# Redesigning a three-helix minibinder against an archaeal DUF424 protein

The target is a DUF424 family protein from Archaea; the sequence shown may be one domain of it.

Target sequence: MYVKFHIKGDRTVVAICDKDLIGKTLEDKKQCIEITERFYKGEKKTEKEVAVILQEATNINIIGKKSIALAIKQGVLDKEAVRKIKRIPHAQIYEGN

The starting binder is an 85-residue helical minibinder.

Starting design: SAEEEIEFRFYQLISKSQMAGDMSNRRVRSLIRQIERLIRVANAENRRELKRLRSRARKILARRAAGEGGAAGEDEEGEYDELDQ

Predicted starting complex, target first:
């Protein structure tokens, strides 16, 4: 999984995605999402490392089957909060949920 | 610095925009205004991406007005409630 930290002072946006999604543009009738390197292609992290990040971060943008499954497993994301774009699951996680 | 603040706001808008299909029309219009303010101060590369985000958000509203693409337009509830009466 890729993890990229966008930081200004004590504010963050943490972008997490499955590696195979980088560079794709996903579009359906509802909307269009670009999986850009600038936003998502940070450091490669292990599942164990991402699990720690998921428990600690307060503003997470997360996309991909593996990344979303891990967030649900960690108890930080409810299945009901998961959205789909071209069958790819994605979510936003806020404020130490 | 002001440049770092603008850059951070750019990433916030990218993130927020990915939920635009699930936002009410009022929230999508607010998103468009936020994007437009940032376009005015963004560098050329970020401005191009912001213009794409704006276009996609506008398309969401246009599709809803035409009866397509999801039903998250709650700020038009007066028109929808007429069917319940």
């Amino acid at each position: 999984m890729y993890v990229k930290f966008h930081i200004k002072g004590d504010r963050t946006v943490v972008a997490i995605c499955d590696k195979d999604l980088i560079g794709k543009t996903l579009e359906d009738k509802k909307q269009c999402i670009e999986i850009t390197e600038r936003f998502y292609k940070g450091e490669k992290k292990t599942e164990k490392e991402v699990a720690v990040i998921l428990q600690e971060a307060t503003n997470i943008n997360i996309i991909g089957k593996k990344s979303i499954a891990l967030a649900i497993k960690q108890g930080v994301l409810d299945k009901e909060a998961v959205r789909k774009i071209k069958r790819i699951p994605h979510a936003q996680i806020y404020e130490g949920n | 610095s002001a440049e770092e603040e603008i850059e951070f706001r750019f990433y916030q808008l990218i993130s927020k925009s990915q939920m635009a299909g699930d936002m009410s029309n009022r929230r999508v219009r607010s998103l468009i205004r936020q994007i437009e303010r940032l376009i005015r101060v963004a560098n050329a590369e970020n401005r191009r991406e912001l213009k794409r985000l704006r276009s996609r958000a506008r398309k969401i509203l246009a599709r809803r007005a035409a009866g397509e693409g999801g039903a998250a337009g709650e700020d038009e509830e007066g028109e929808y409630d007429e069917l319940d009466q």

Structures and binding outcomes here are all computed; none has been measured in an experiment.

In the model, helix 1 does most of the work. Binder Phe8 sits among target residues His6 to Lys8 and Arg11 to Val13, while Phe10, Tyr11 and Glu7 gather around target Arg38. Further along, Ser15 and Gln18 hydrogen-bond to target Asn61, and Asp22 forms salt bridges with target Lys30 and Arg83. Helix 3 adds charged contacts: Arg52 and Arg56 to target Glu34, Arg63 to target Glu27, and Glu45 to target Arg38. The tail after helix 3 makes no steady contact.

## 1. Tyr11Gln + Asp22Tyr + Arg56Asn

This mutant is predicted to diminish binding, so the starting design remains the current lead. Gln11 still packs on target His6 and Phe39 but loses the hydrogen bond to target Arg38. Tyr22 keeps only packing on target Arg83, where Asp22 had salt bridges to it and to target Lys30. Asn56 gives up the salt bridge to target Glu34. A likely contributor is the lost negative charge at 22, opposite two basic residues, though the mutations cannot be separated.

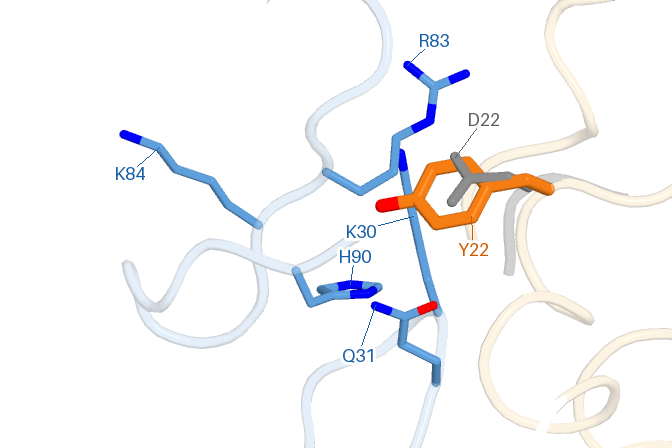
Asp22Tyr, with the old side chain in gray, the new one in orange, and target residues Lys30, Gln31, Arg83, Lys84 and His90 in blue. These views use one predicted model apiece and draw its polar contacts as dashes; the description keeps to bonds found in a majority of the models.

## 2. Glu5Ile + Ala20Ser

Predicted affinity falls sharply, and the current lead is unchanged. Ile5 packs on target Lys8 but cannot keep the salt bridge Glu5 made with target Arg11. Ala20 only grazes target Gln31, and Ser20 has no steady contact at all. Nearby, the backbone hydrogen bond from binder Gln18 to target Gln31 disappears. Even a small added group at 20 may disturb this close approach, but the contacts do not show which mutation matters more.

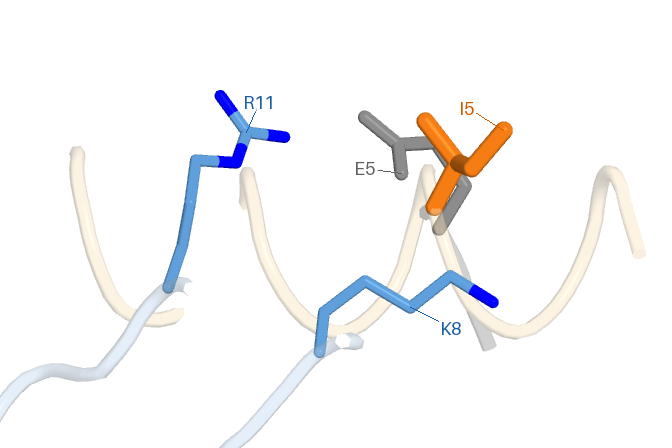
Glu5Ile, shown with target residues Lys8 and Arg11.

## 3. Gln18Lys + Arg56Phe

This mutant scores far below the current lead, which stands. Lys18 finds new contacts, packing on target Ile33, Asn61 and His90 and reaching the backbone of target Ile62 and Ala91. Phe56 swaps the salt bridge with target Glu34 for packing along target Lys29 to Cys32. Meanwhile, backbone hydrogen bonds from binder Gln18 and Gly21 to target Gln31, and from Ser15 to target Gln92, are lost. One plausible problem is that Lys18 brings a positive charge with no acidic partner among its contacts.

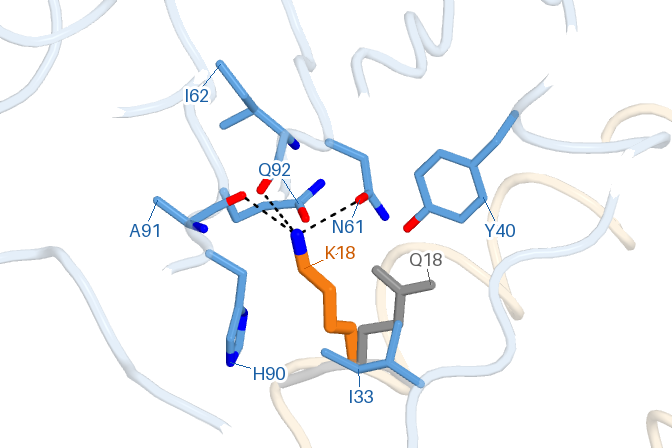
Gln18Lys, shown with target residues Ile33, Tyr40, Asn61, Ile62, His90, Ala91 and Gln92.

## 4. Arg56Asn + Gly73Ala

The pair is predicted to be harmless: it scores about level with the current lead and is not carried forward. Asn56 still packs on target Cys32 but loses both the packing and the salt bridge Arg56 had with target Glu34. Residue 73 lies in the tail and touches nothing before or after. The salt bridge at 56 therefore seems to contribute little here, perhaps because the binder's Arg52 also pairs with target Glu34.

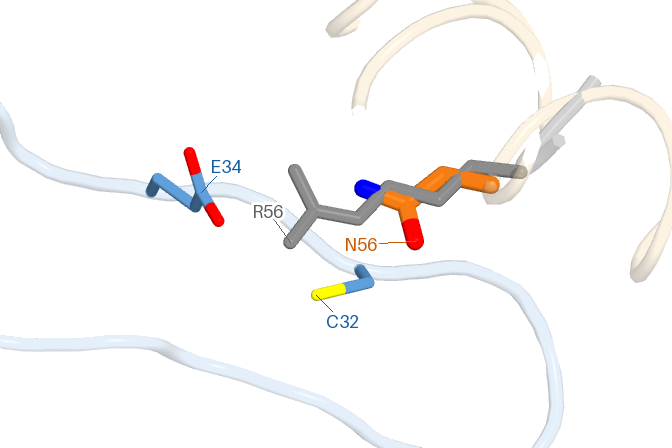
Arg56Asn, shown with target residues Cys32 and Glu34.

## 5. Ile14Val + Gln18Leu

This mutant is more likely to bind, by the model, and becomes the current lead. Val14 packs on target Phe39 just as Ile14 did. Leu18 loses side-chain hydrogen bonds to target Tyr40 and Asn61, yet keeps its backbone bond to target Gln31 and packs on target Ile33, Phe39 and Tyr40. Binder Met19 gains packing on target His90 and Ala91, while Ser15 loses its contacts with target Asn61 and its backbone bond to target Gln92. The greasy Leu18 probably suits its hydrophobic and aromatic neighbors, though Val14 may share the credit.

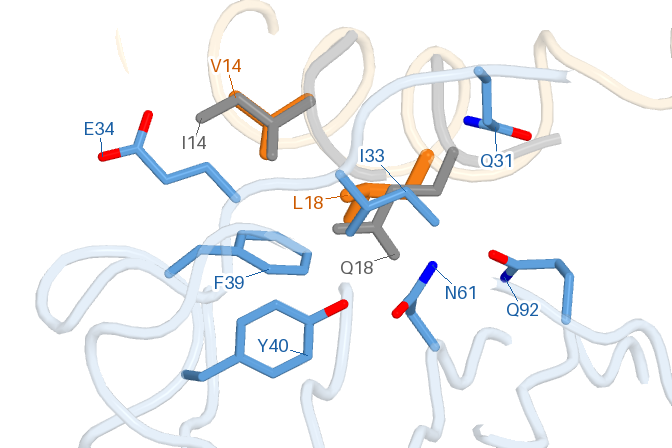
Gln18Leu and Ile14Val, shown with target residues Gln31, Ile33, Glu34, Phe39, Tyr40, Asn61 and Gln92.

## 6. Tyr11Ala + Asp22Ser + Arg56Asn

The combination is predicted to be harmful, and the current lead holds. Tyr11 packs on target His6, Arg38 and Phe39 and hydrogen-bonds to Arg38; Ala11 keeps only His6. Ser22 replaces the salt bridges to target Lys30 and Arg83 with a hydrogen bond to Arg83. Asn56 again loses the pairing with target Glu34. Ala11 is probably too small to fill the space left by the tyrosine, but the loss at 22 could weigh as much.

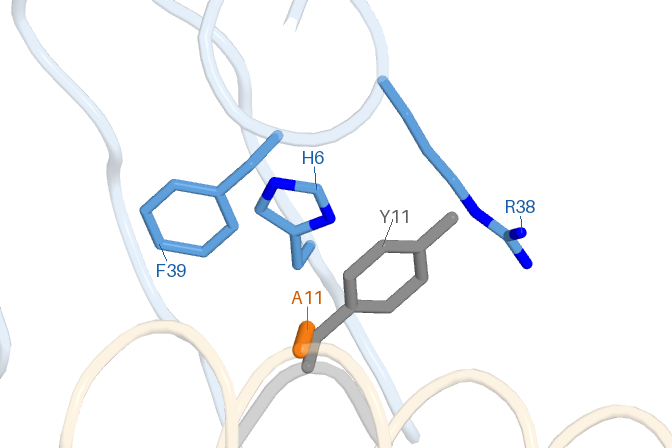
Tyr11Ala, shown with target residues His6, Arg38 and Phe39.

## 7. Met19Gln + Asn46Trp + Lys59Arg

Predicted affinity falls, leaving the current lead in place. Gln19 trades broad packing on target Arg83 and His90 to Gln92 for a hydrogen bond to His90 and packing on Gln92. Trp46 packs on target Arg38 instead of hydrogen-bonding to it, and Arg59 all but loses the salt bridge Lys59 made with target Glu27. Binder Glu7, Phe10 and Tyr11 also lose their contacts with target Arg38. The bulk of Trp46 may crowd them out, although the other mutations could contribute.

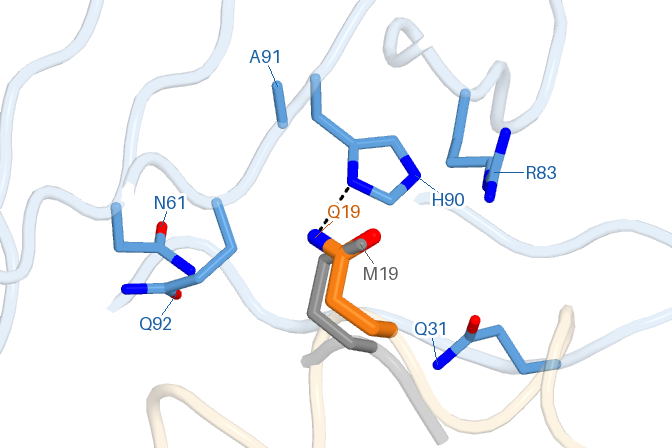
Met19Gln, shown with target residues Gln31, Asn61, Arg83, His90, Ala91 and Gln92.

## 8. Gln12Asp + Asp22His

The mutant scores below the current lead, which is retained. Position 12 makes only marginal contact with the target, whether Gln or Asp. His22 still packs on target Arg83 and hydrogen-bonds to target Gln31 and His90, but the salt bridges to Lys30 and Arg83 are gone. So is the backbone bond from binder Leu18 to target Gln31. Losing the acidic group at 22 is the likelier cause, since residue 12 has so little to lose.

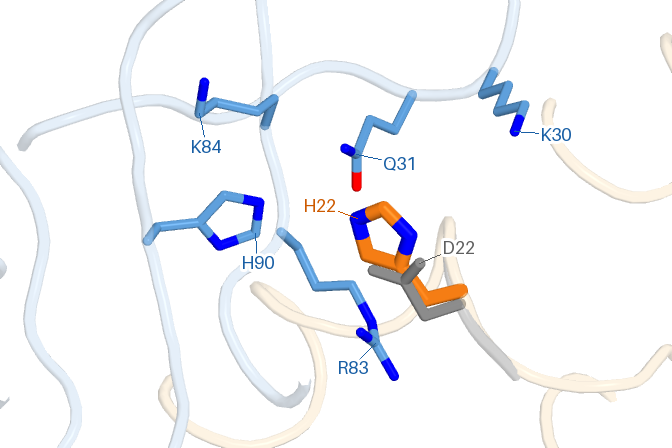
Asp22His, shown with target residues Lys30, Gln31, Arg83, Lys84 and His90.

## 9. Phe8Tyr + Ala20Glu + Lys59Tyr

By the model, this mutant is much less likely to bind, and the current lead survives. The prediction settles on no reliable placement, so there are no new contacts to interpret. What is at stake is clear from the lead: Phe8 packs among target His6 to Lys8 and Arg11 to Val13, Ala20 lies close to target Gln31, and Lys59 pairs with target Glu27. Tyr8 may put an unwelcome hydroxyl in crowded surroundings, but any of the mutations could be responsible.

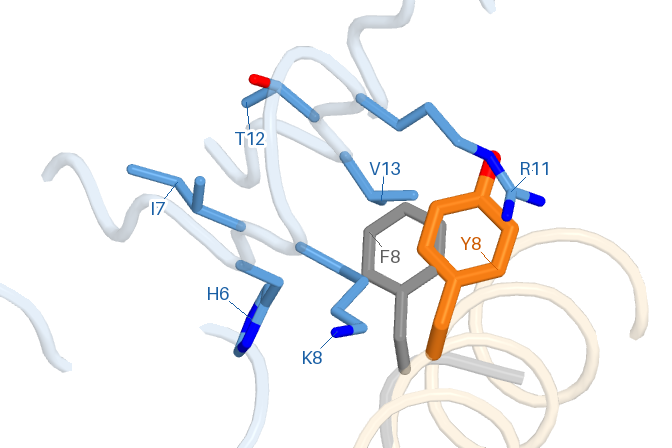
Phe8Tyr, with the variant laid onto the earlier design's pose and target residues His6, Ile7, Lys8, Arg11, Thr12 and Val13 drawn.

## 10. Gln12Asp + Ala20Leu + Arg52Ala

Together these are predicted to be very harmful; the current lead does not change. Asp12 and Leu20 each make only slight contact with the target, much like the residues they replace, while Ala52 loses the salt bridge to target Glu34. Around them, binder Leu18 moves from target Phe39 and Tyr40 to Asn61, and Met19 leaves target His90. The larger side chain at 20 may be shifting helix 1, but the lost charge at 52 cannot be ruled out.

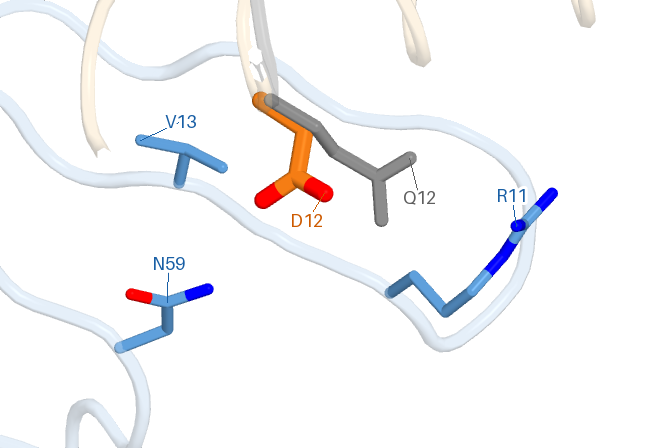
Gln12Asp, shown with target residues Arg11, Val13 and Asn59.

## 11. Ser15Gln + Glu49Gln

Predicted affinity drops heavily, and the current lead is kept. Once more the model finds no dependable pose, so the new side chains cannot be read. In the lead, Ser15 packs on target Phe39 and hydrogen-bonds to target Gln92, whereas Glu49 is only loosely near target Arg38. The much longer Gln15 may not fit where a serine sits snugly.

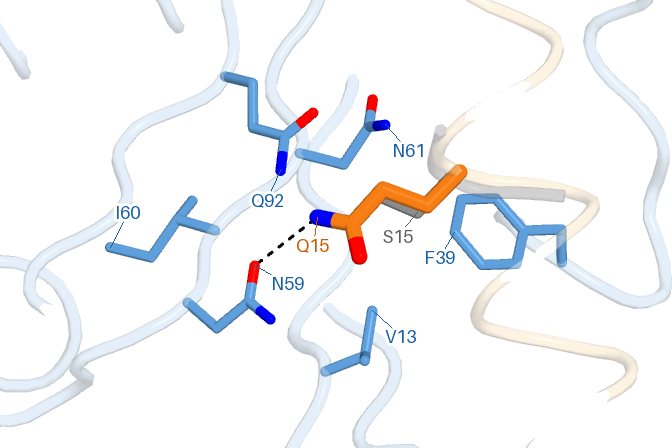
Ser15Gln, shown with target residues Val13, Phe39, Asn59, Ile60, Asn61 and Gln92.

## 12. Glu7Arg + Phe10Ala

This mutant scores far below the current lead, which carries on. No trustworthy pose emerges here either. Both mutations strike at target Arg38: Glu7 forms a salt bridge with it, and Phe10 packs against it. Arg7 would set positive charge against positive charge, a plausible source of trouble, while Ala10 removes the aromatic ring in the same stroke.

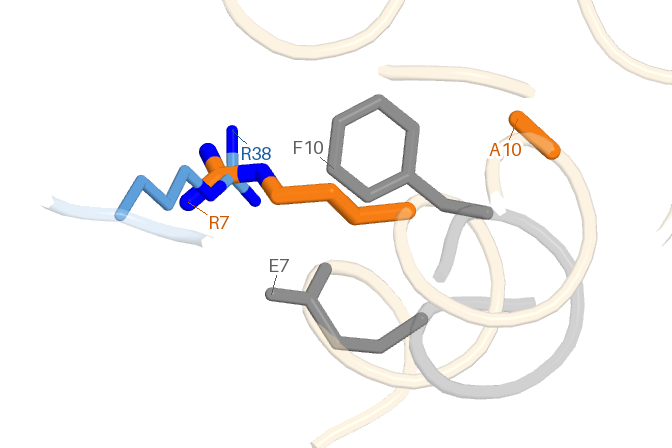
Glu7Arg and Phe10Ala, with the variant laid onto the earlier design's pose and target residue Arg38 drawn.

## 13. Phe10Ile + Asn46His

The pair is predicted to diminish binding, so the current lead remains. Ile10 has no steady contact with the target, where Phe10 packed on target Arg38. His46 packs on that arginine instead of hydrogen-bonding to it, and binder Met19 loses target His90. An aromatic ring stacks well on an arginine side chain, and isoleucine has no ring to offer; the change at 46 may add to the loss.

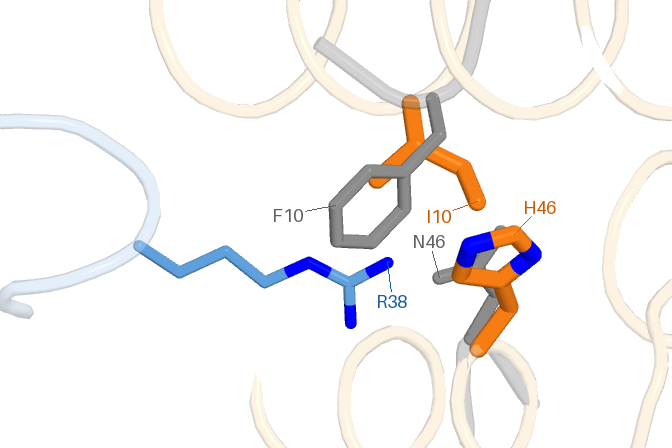
Asn46His and Phe10Ile, shown with target residue Arg38.

## 14. Leu18Thr + Glu45Arg + Glu79Phe

This mutant is predicted to boost binding and becomes the current lead. Thr18 gives up packing on target Phe39 and Tyr40 but keeps target Ile33 and the backbone bond to Gln31, and gains a hydrogen bond to target Asn61. Binder Ser15 regains bonds to target Asn61 and Gln92, and Ala20 gains a backbone bond to Gln31. Arg45 packs on target Arg38 despite the like charges, and Phe79 touches nothing. Thr18's polarity may help beside Asn61, but the gain belongs to the set.

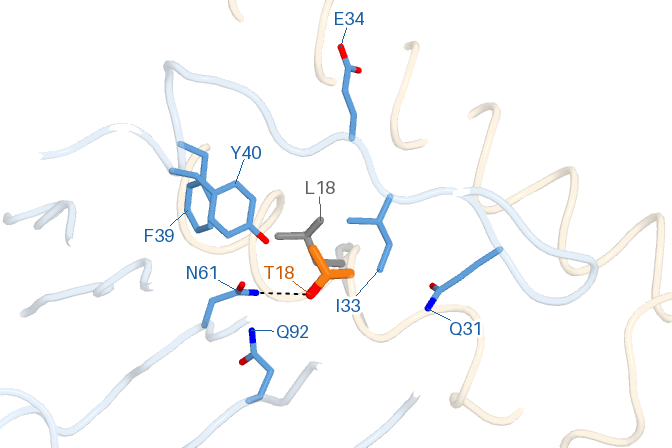
Leu18Thr, shown with target residues Gln31, Ile33, Glu34, Phe39, Tyr40, Asn61 and Gln92.

## 15. Phe8Trp + Phe10Gln

Predicted affinity falls, and the current lead stays put. Trp8 packs on the same target residues as Phe8, from His6 to Val13. Gln10, by contrast, has only a faint contact with target Arg38. The lost aromatic packing at 10 is the more visible deficit, although the larger ring at 8 could also carry a cost that the contacts miss.

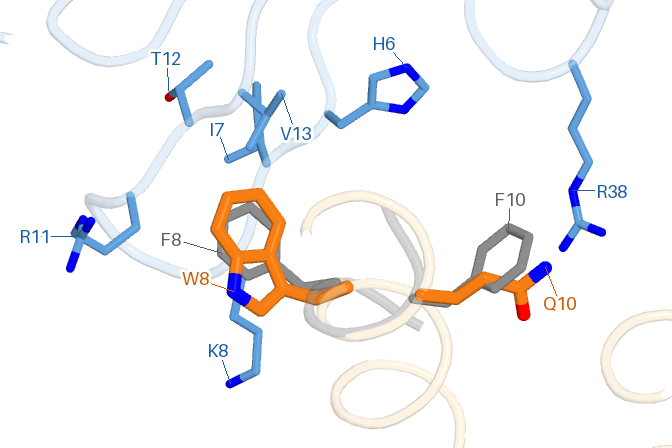
Phe8Trp and Phe10Gln, shown with target residues His6, Ile7, Lys8, Arg11, Thr12, Val13 and Arg38.

## 16. Glu5Phe + Arg52Glu

This mutant scores about even with the current lead and does not replace it. Phe5 merely brushes target Lys8 and Arg11, losing Glu5's salt bridge to Arg11. Glu52 has no steady contact, where Arg52 paired with target Glu34. Neither salt bridge looks indispensable in this background, perhaps because each is one of several charged contacts, though offsetting effects are possible.

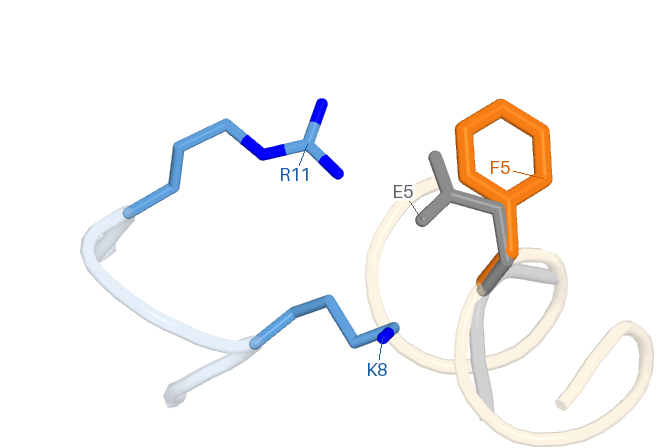
Glu5Phe, shown with target residues Lys8 and Arg11.

## 17. Phe8Thr + Ala20Lys

The model predicts a large loss of binding, and the current lead is untouched. Thr8 reaches only target Lys8 and Arg11, abandoning His6, Ile7, Thr12 and Val13. Lys20 packs on target Gln31 and hydrogen-bonds to the backbone of target Cys32, but binder Gly21 loses its backbone bond to Gln31. Threonine is probably too small to replace the phenylalanine, with Lys20 as a possible accomplice.

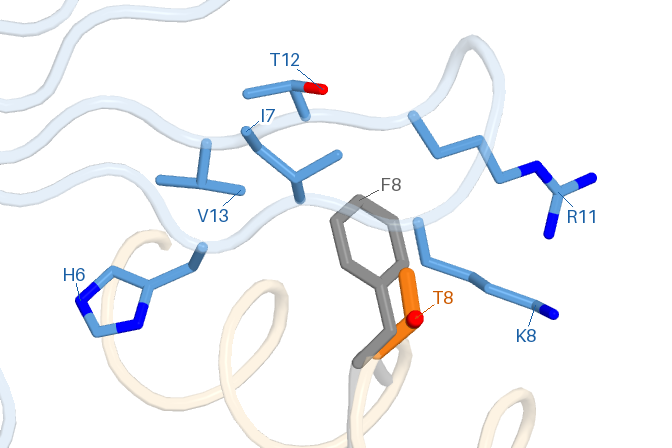
Phe8Thr, shown with target residues His6, Ile7, Lys8, Arg11, Thr12 and Val13.

## 18. Ser15Ile + Arg56Tyr

This mutant is less likely to bind, by the model, and is not carried forward. Ile15 packs on target Val13, Phe39 and Gln92 but loses Ser15's hydrogen bonds to target Asn61 and Gln92. Tyr56 stays on target Cys32 and exchanges the salt bridge with target Glu34 for a hydrogen bond. Binder Tyr11 also loses its bond to target Arg38. Isoleucine's side chain cannot hydrogen-bond, which probably hurts beside these polar residues, though Tyr56 may play a part.

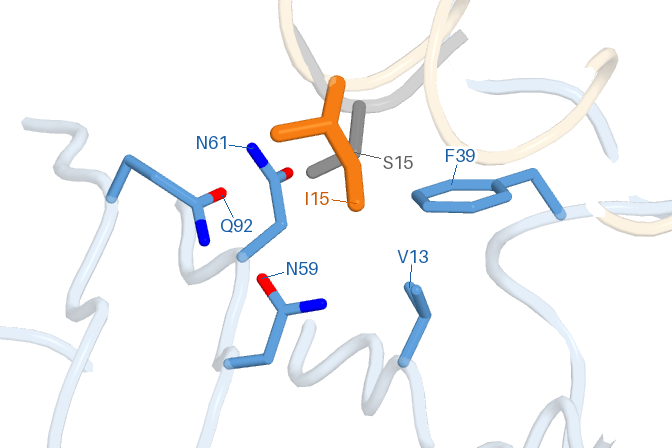
Ser15Ile, shown with target residues Val13, Phe39, Asn59, Asn61 and Gln92.

## The final design

The best design overall is the mutant from trial 14. It differs from the start by Ile14Val, Gln18Thr, Glu45Arg and Glu79Phe, and is predicted to bind better than the start.

Final design: SAEEEIEFRFYQLVSKSTMAGDMSNRRVRSLIRQIERLIRVANARNRRELKRLRSRARKILARRAAGEGGAAGEDEEGFYDELDQ

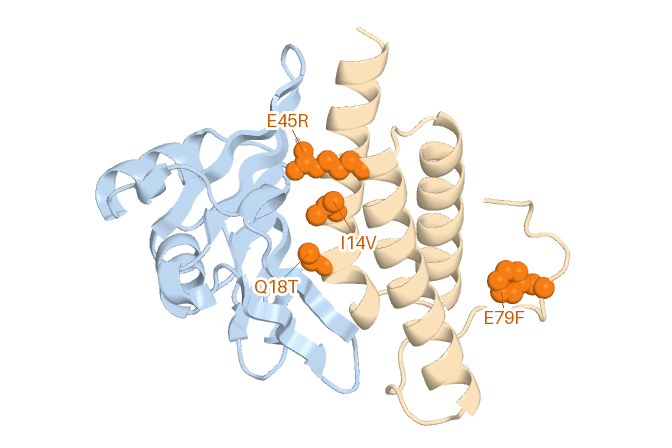
The whole final complex, with the target in pale blue, the binder in pale orange, and the side chains that differ from the start as orange spheres.

## What this target wants from a binder

The predictions favor a closely fitted helix 1. At position 8 they favor phenylalanine, packed among target His6 to Val13: Tyr, Trp and Thr all appear in weaker mutants. Around target Arg38, they favor an aromatic residue at 10 and tyrosine at 11, with an acid at 7 a sensible but less tested partner.

Position 15 favors a small, polar serine beside target Asn61 and Gln92. Position 18 is more adaptable: Leu and Thr both occur in improved mutants, while Lys occurs in a much weaker one. Alanine at 20 looks best left alone, since every larger residue tried there came with a large predicted loss, though always alongside another mutation. Position 22 favors aspartate, facing target Lys30 and Arg83; Tyr, Ser and His all lose those salt bridges.

Helix 3 looks more forgiving. Asparagine at 56 is tolerated in the starting background, and losing the salt bridges at 5 and 52 together costs little in the final one. Asn46 is best kept, with less certainty, as Trp and His there were tested only in company.

What to avoid, then, is bulk at 15 and 20, loss of the aromatic rings at 8 and 10, and loss of the negative charge at 22. Because most mutations were tested in combination, these are leanings to check one at a time, not settled rules.